# Fitting a helical minibinder to a Kingella protein

This site asks a binder to handle two kinds of chemistry at once. One part is a greasy helix rich in leucine, alanine and aromatic residues. Beside it, hydrophobic side chains lie among arginines and a lysine, whose charges are costly to bury without partners. The target is a ribosomal protein L7/L12 C-terminal domain-containing protein from Kingella. All structures and binding outcomes here are computed, not measured.

Target sequence: MWKFLWLVLVIAAWLAWLRNNSMSSARFLYESVKSNPKTHEWLRQNVSGNRINDLVAIRQRFGLSLRYAKELLDEFQARR

Starting binder, 80 residues: SLLEKIFKVIYELIKLISLFFDLIQEFKDAVKKLKKNPSKKEKEEAEEIYTDIKDNLKIIFDKFIELIELVKALIADLNN

Computed backbone of the complex, before any changes:
């Protein structure tokens, strides 16, 4: 049991590392995402108020780096 | 199915750990700014990132406990 759970955690960490290496930090992507009116609609429907879960969801949906995901979330919550 | 739920939790863990790696990097960068006469803004930035790290770890821990319970349930089903 223990050894299996450790293996799962190690594999999850390795896959998370690979996922991070593929995530975009490009300002062009962020500006394109921000300018799309469907972005605001998606945020309205999916932002939960839990910051960690919201950041995970934004990064998954748009492929944004953490810095840009935080900026998008903060701007959305300021403009509500 | 139990197996489907287990894979879903693992996928959520990968996303949470990916965010954790980025938060750690941001925290390291924020701490470097604190070595020289830091402003109030720089202190607040570091505290915010630290809080995000703590919150992320709590959610990761909760998801890992959920995974353990699902694996236990799967093993019980296989033994019946």
């Amino acid at each position: 049991m223990w050894k299996f759970l450790w293996l799962v955690l190690v594999i999850a960490a390795w896959l998370a590392w690979l996922r991070n290496n593929s995530m975009s930090s490009a300002r062009f992507l962020y500006e394109s995402v921000k300018s799309n009116p469907k972005t605001h609609e998606w945020l309205r429907q999916n932002v939960s108020g839990n910051r960690i879960n919201d950041l995970v969801a934004i990064r998954q949906r748009f492929g944004l780096s953490l810095r840009y995901a935080k900026e998008l979330l903060d701007e959305f919550q300021a403009r509500r | 199915s139990l197996l489907e739920k287990i894979f879903k939790v693992i996928y959520e863990l990968i996303k949470l750990i990916s965010l954790f790696f980025d938060l750690i990097q941001e925290f390291k960068d924020a701490v470097k700014k604190l070595k020289k006469n830091p402003s109030k803004k720089e202190k607040e930035e570091a505290e915010e990132i630290y809080t995000d790290i703590k919150d992320n770890l709590k959610i990761i821990f909760d998801k890992f406990i959920e995974l353990i319970e699902l694996v236990k349930a799967l093993i019980a089903d296989l033994n019946n």

The binder's first helix lays I10, I14, I17 and F21 along the greasy helix, and sets L19, D22 and E26 against the mixed patch. Its second helix brings E48 and D52 to target R51, then runs on toward the target's N terminus. Each step alters the parent sequence, meaning the best design so far.

## Step 1: I59K

With I59K, predicted affinity is about the same, and the parent sequence stays. The lysine, on the second helix, keeps isoleucine's contact with target I52 and adds a hydrogen bond to target N50. Losses elsewhere may offset that gain: binder L19 leaves target V56, and binder N56 leaves target I52.

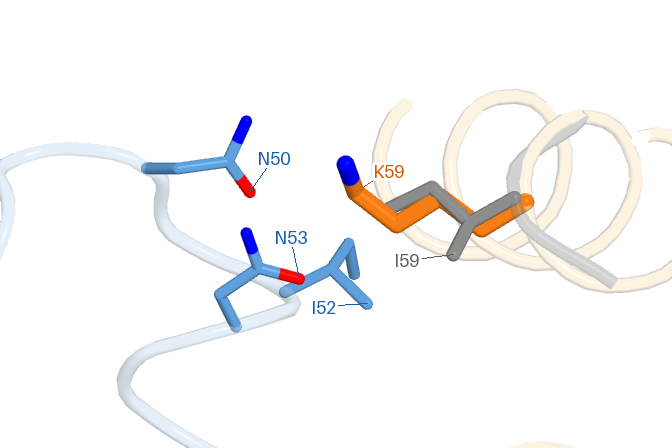
I59K, with the old side chain in gray, the new one in orange, and target N50, I52 and N53 in blue. The close-ups each come from a single predicted structure, whose polar contacts are dashed; the discussion ignores those that don't recur across predictions.

## Step 2: E26F/I59M

E26F/I59M is predicted to impair binding severely and is dropped. Methionine still meets target I52. Phenylalanine lies against target L66 and R67, but cannot replace glutamate's salt bridge to target K70, which now pairs with binder E48. The missing charge is a plausible cause, although the two substitutions are not separated.

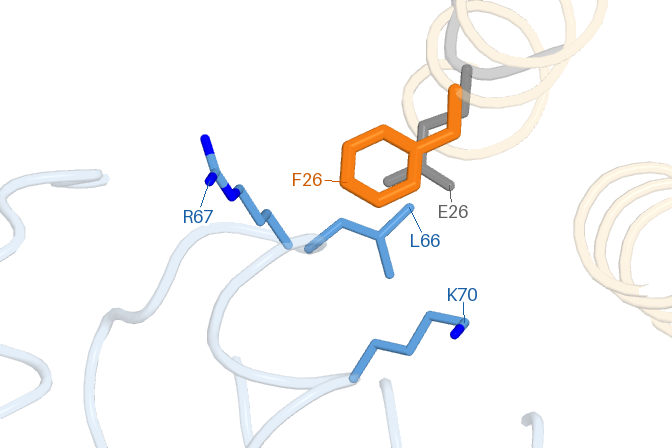
E26F beside target L66, R67 and K70.

## Step 3: I17W/I59L

Predicted affinity is lower for I17W/I59L, so neither substitution is kept. Leucine preserves the contact with target I52, while tryptophan trades target A16 for L9 and A13. Binder V71 also loses target F4. The large ring may alter how the helices lie together, but the leucine could share the blame.

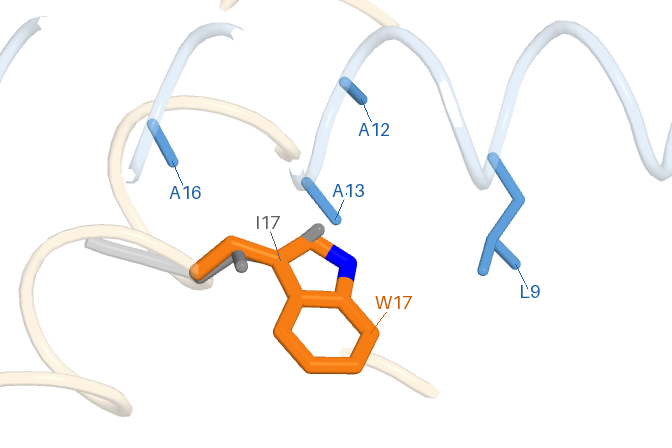
I17W with target L9, A12, A13 and A16.

## Step 4: D22Y

D22Y makes the design far less likely to bind, by the model, and is discarded. The aspartate hydrogen-bonds to target N20, pairs with target R59 and touches target L66. The tyrosine variant cannot be placed reliably, perhaps because this junction between the two patches has no room for a ring.

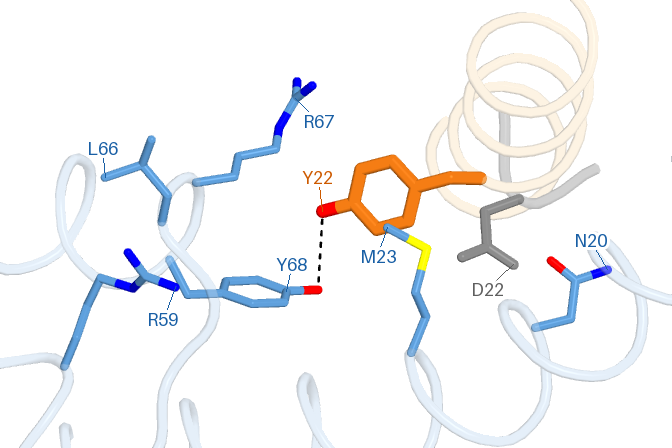
D22Y among target residues including N20, R59 and L66.

## Step 5: F21M/L67M

F21M/L67M is predicted to improve binding and becomes the parent sequence. Binder M21 retains the ring's contacts with target A16 and W17 and adds A13. On the second helix, M67 settles against target V8, which leucine only grazed. Flexible methionines may follow this hydrophobic surface more closely, though neither can be credited alone. Binder S18 also gains target R19, and binder K72 replaces I75 against target M1.

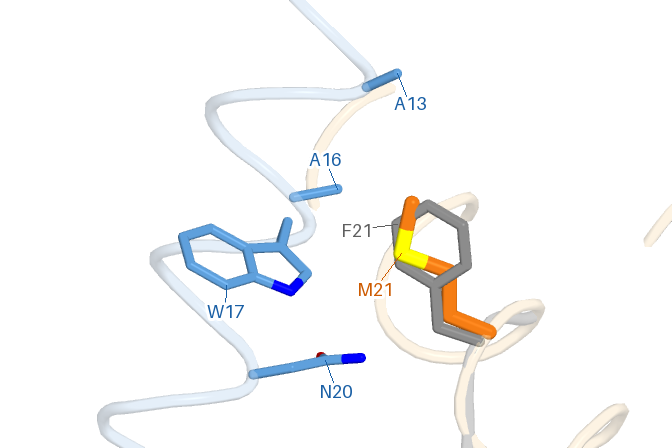
F21M with target A13, A16, W17 and N20.

## Step 6: I14V

I14V leaves predicted affinity essentially unchanged and is not adopted. Valine is one carbon smaller than isoleucine, yet reaches the same target residues, A12, L15 and A16. The extra carbon seems to contribute little here.

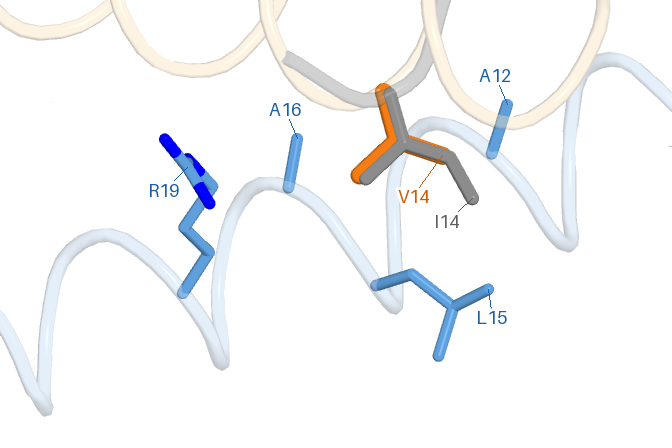
I14V facing target A12, L15, A16 and R19.

## Step 7: I75E

I75E is expected neither to help nor to hurt, so isoleucine stays. Near the end of the second helix, it has no stable contact in this parent sequence, and glutamate only brushes target M1. A charge at this rim can probably remain in water.

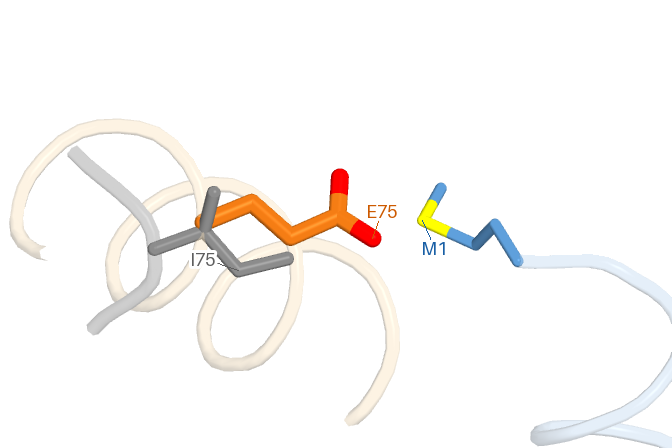
I75E near target M1.

## Step 8: E26I

Predicted affinity is much lower with E26I, which is set aside. Glutamate both rests on target L66 and pairs with target K70. Isoleucine could offer only the hydrophobic part, and the variant has no dependable binding arrangement. Together with step 2, this suggests that the salt bridge matters.

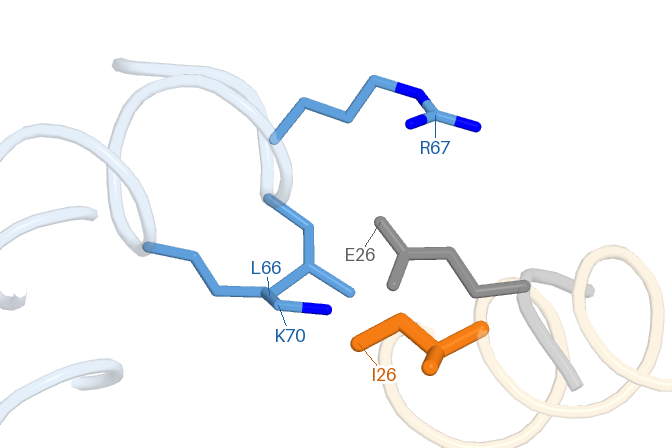
E26I overlaid on the parent's pose, with target L66, R67 and K70.

## Step 9: L19G

L19G is expected to hurt badly, and leucine is retained. Binder L19 sits at the heart of the mixed patch, touching target I52, L55, V56, R59 and L66. With glycine, the model finds no convincing complex. Removing the side chain probably leaves a hollow, and glycine may also loosen the first helix.

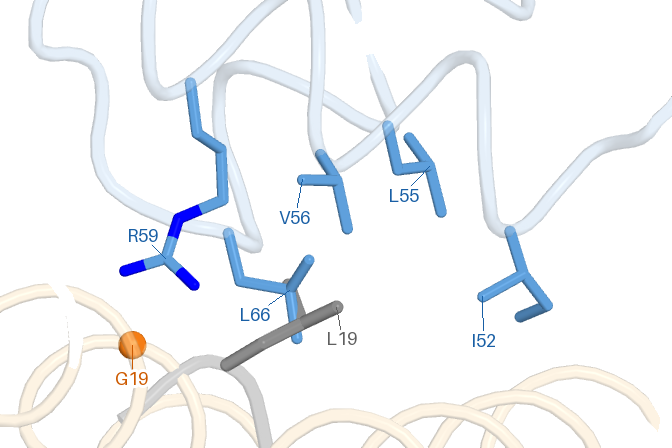
L19G amid target I52, L55, V56, R59 and L66.

## Step 10: E26P/D52N

The model makes E26P/D52N far less likely to bind, and the parent sequence stands. The pair removes the acids that bridge to target K70 and R51, and the binder's placement becomes uncertain. Proline also tends to break helices, so several explanations are entangled.

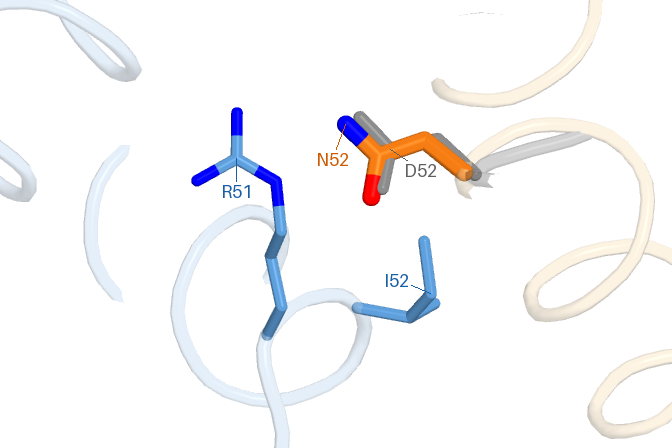
D52N superimposed on the parent's pose, beside target R51 and I52.

## Step 11: M21S/D22S

M21S/D22S is predicted to impair binding greatly and goes no further. Serine is too small and polar to replace methionine against target A13, A16 and W17, and it lacks aspartate's charge for target R59. No trustworthy pose emerges. Lost hydrophobic cover is a reasonable suspect, but neither substitution is tested alone.

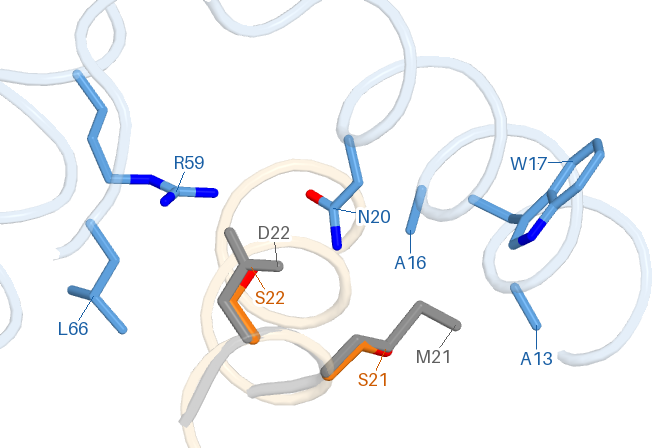
M21S/D22S laid onto the parent's pose, with target A13, A16, W17, N20, R59 and L66.

## Step 12: V71L

Predicted affinity hardly moves with V71L, and valine is kept. Either side chain rests against target F4, although with leucine binder K72 loses target M1. This end of the second helix appears to accept either aliphatic shape.

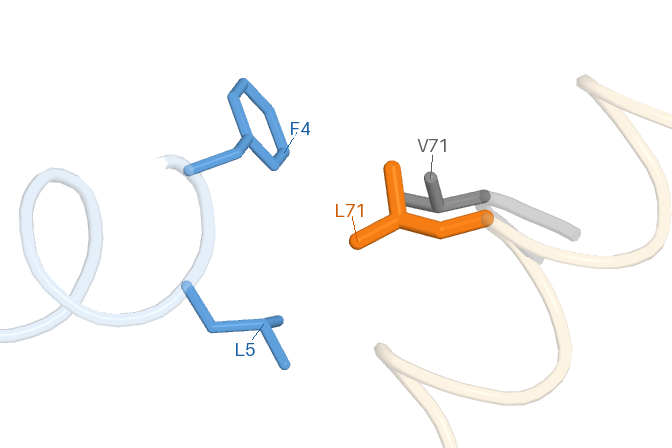
V71L next to target F4 and L5.

## Step 13: D52Q

D52Q gives much lower predicted affinity and is rejected. The aspartate lies against target R51 and forms a salt bridge with it. Glutamine is polar but longer and neutral, and the variant cannot be positioned with confidence. As step 10 also suggests, an amide seems a poor stand-in for this carboxylate.

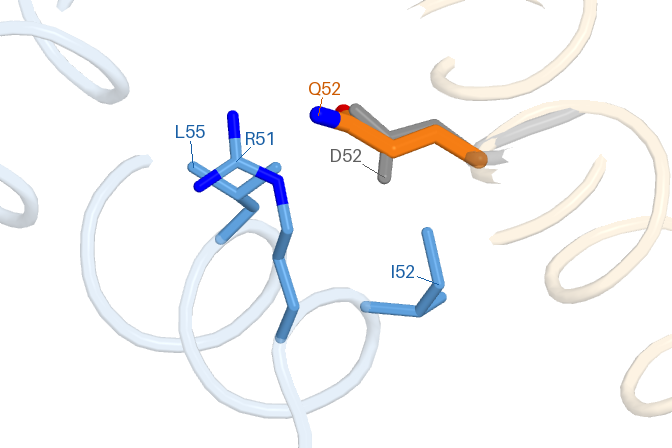
D52Q overlaid on the parent's pose, with target R51, I52 and L55.

## Step 14: E48V

E48V is expected to hurt a great deal, so glutamate remains. One helical turn from binder D52, it makes a second salt bridge to target R51, despite lying near the like charge of target D74. The valine variant has no well-defined pose. Any relief from repulsion seems outweighed by the lost bridge or by valine's poorer fit to a helix.

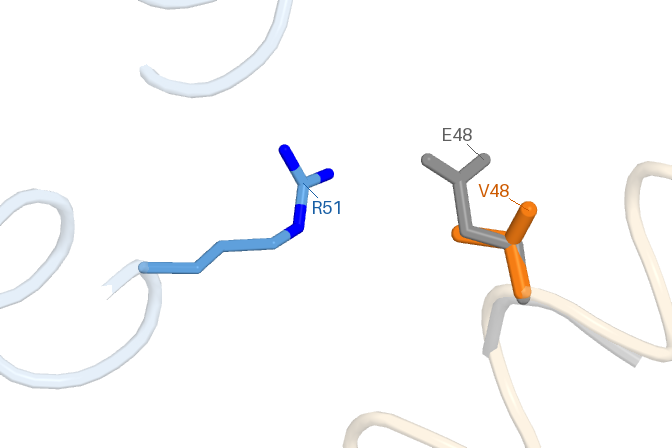
E48V beside target R51.

## Step 15: D22A

Predicted affinity is higher with D22A, which enters the parent sequence. Alanine keeps the contact with target L66 but gives up the hydrogen bond to target N20 and the salt bridge to target R59. Binder L19 also loses target L66 in this model.

These contacts do not explain the gain. Aspartate's polar bonds may not repay the cost of stripping away its water, and alanine favors a helix. Set beside step 4, the result suggests that tyrosine's problem is bulk rather than lost charge.

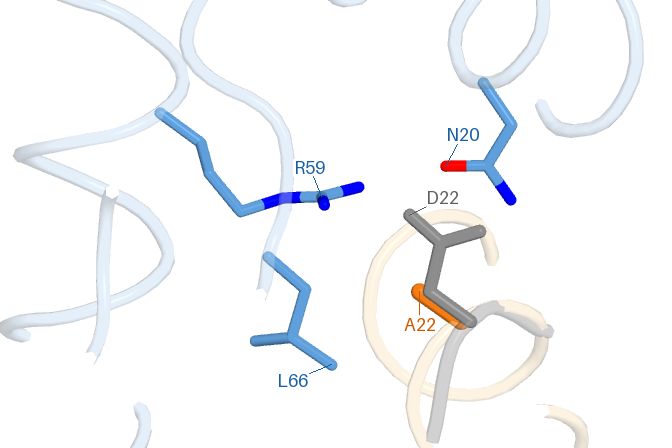
D22A with target N20, R59 and L66.

## Step 16: I14V

I14V, now on the parent sequence carrying A22, is predicted to improve binding and is carried forward. Valine again meets target A12, L15 and A16, just as isoleucine does, so the contacts offer no explanation. The substitution was neutral in step 6, and only D22A separates the two backgrounds. Perhaps the first helix now seats slightly differently.

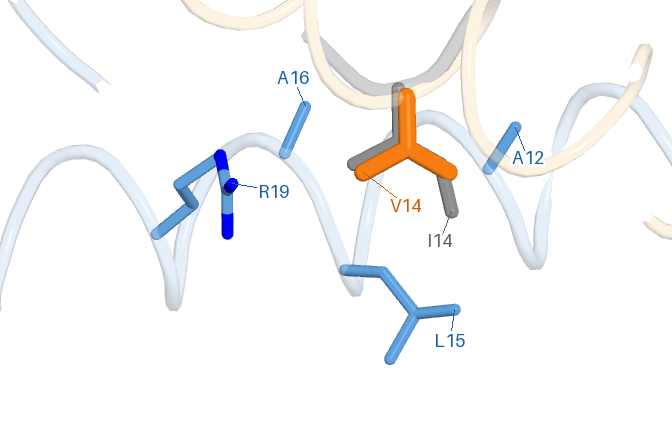
I14V alongside target A12, L15, A16 and R19.

## Step 17: E26D/I59K

With E26D/I59K, the design is much less likely to bind, by the model, and both substitutions are dropped. The original residues meet target L66, K70 and I52, whereas the variant has no reliable placement. Since I59K alone was neutral in step 1, suspicion falls on aspartate, which may be too short to reach target K70. The background has changed, however, so that reading is tentative.

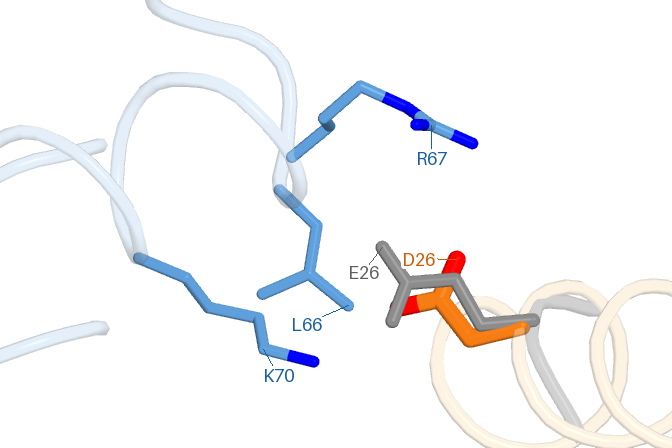
E26D superimposed on the parent's pose, with target L66, R67 and K70.

## Step 18: L19A

L19A is predicted to impair binding sharply, and leucine stays. In this parent sequence it touches target I52, L55, V56, R59 and L66, a span that a methyl group cannot cover. The modelled complex becomes uncertain. Because alanine suits a helix, lost packing is the simplest explanation for both this result and step 9.

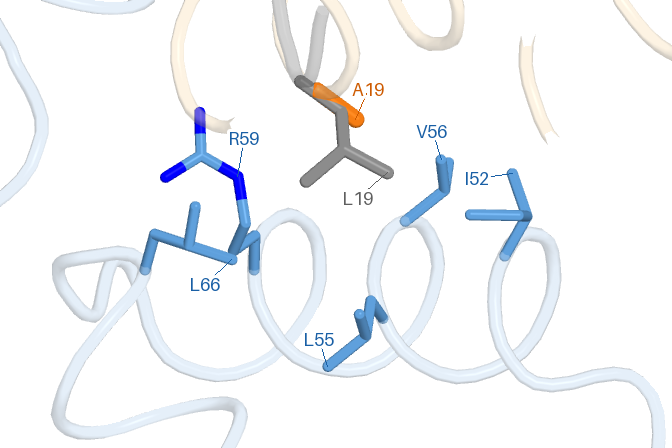
L19A laid onto the parent's pose, among target I52, L55, V56, R59 and L66.

## The resulting design

The best design comes from step 16 and carries I14V/F21M/D22A/L67M. Its predicted affinity is far higher than that of the starting binder, and its interface is modelled with confidence.

Final sequence: SLLEKIFKVIYELVKLISLFMALIQEFKDAVKKLKKNPSKKEKEEAEEIYTDIKDNLKIIFDKFIEMIELVKALIADLNN

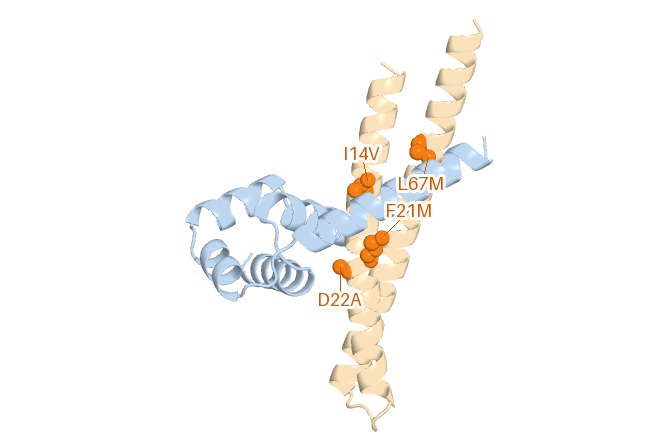
The final complex, with the target in pale blue, the binder in pale orange and the side chains that differ from the start as orange spheres.

## What this target wants

At the mixed patch, the predictions favor a substantial hydrophobic anchor flanked by acids. Binder L19 fills the space among target I52, L55, V56, R59 and L66, binder E26 reaches target K70, and binder E48 and D52 share target R51. Binder S18 and Y11 supply hydrogen bonds, though neither is tested.

Along the greasy helix, they favor compact or flexible hydrophobic side chains: methionines at binder positions 21 and 67, tested together, and valine at 14 once alanine occupies 22. That alanine outperforms a salt-bridging aspartate, so each charge pair needs judging in its own setting. Binder positions 59, 71 and 75 tolerate the single substitutions tried, without predicted gain.

The predictions argue against shrinking binder L19, replacing the acids at 26, 48 or 52, and putting a bulky ring at 22 or, less certainly, at 17.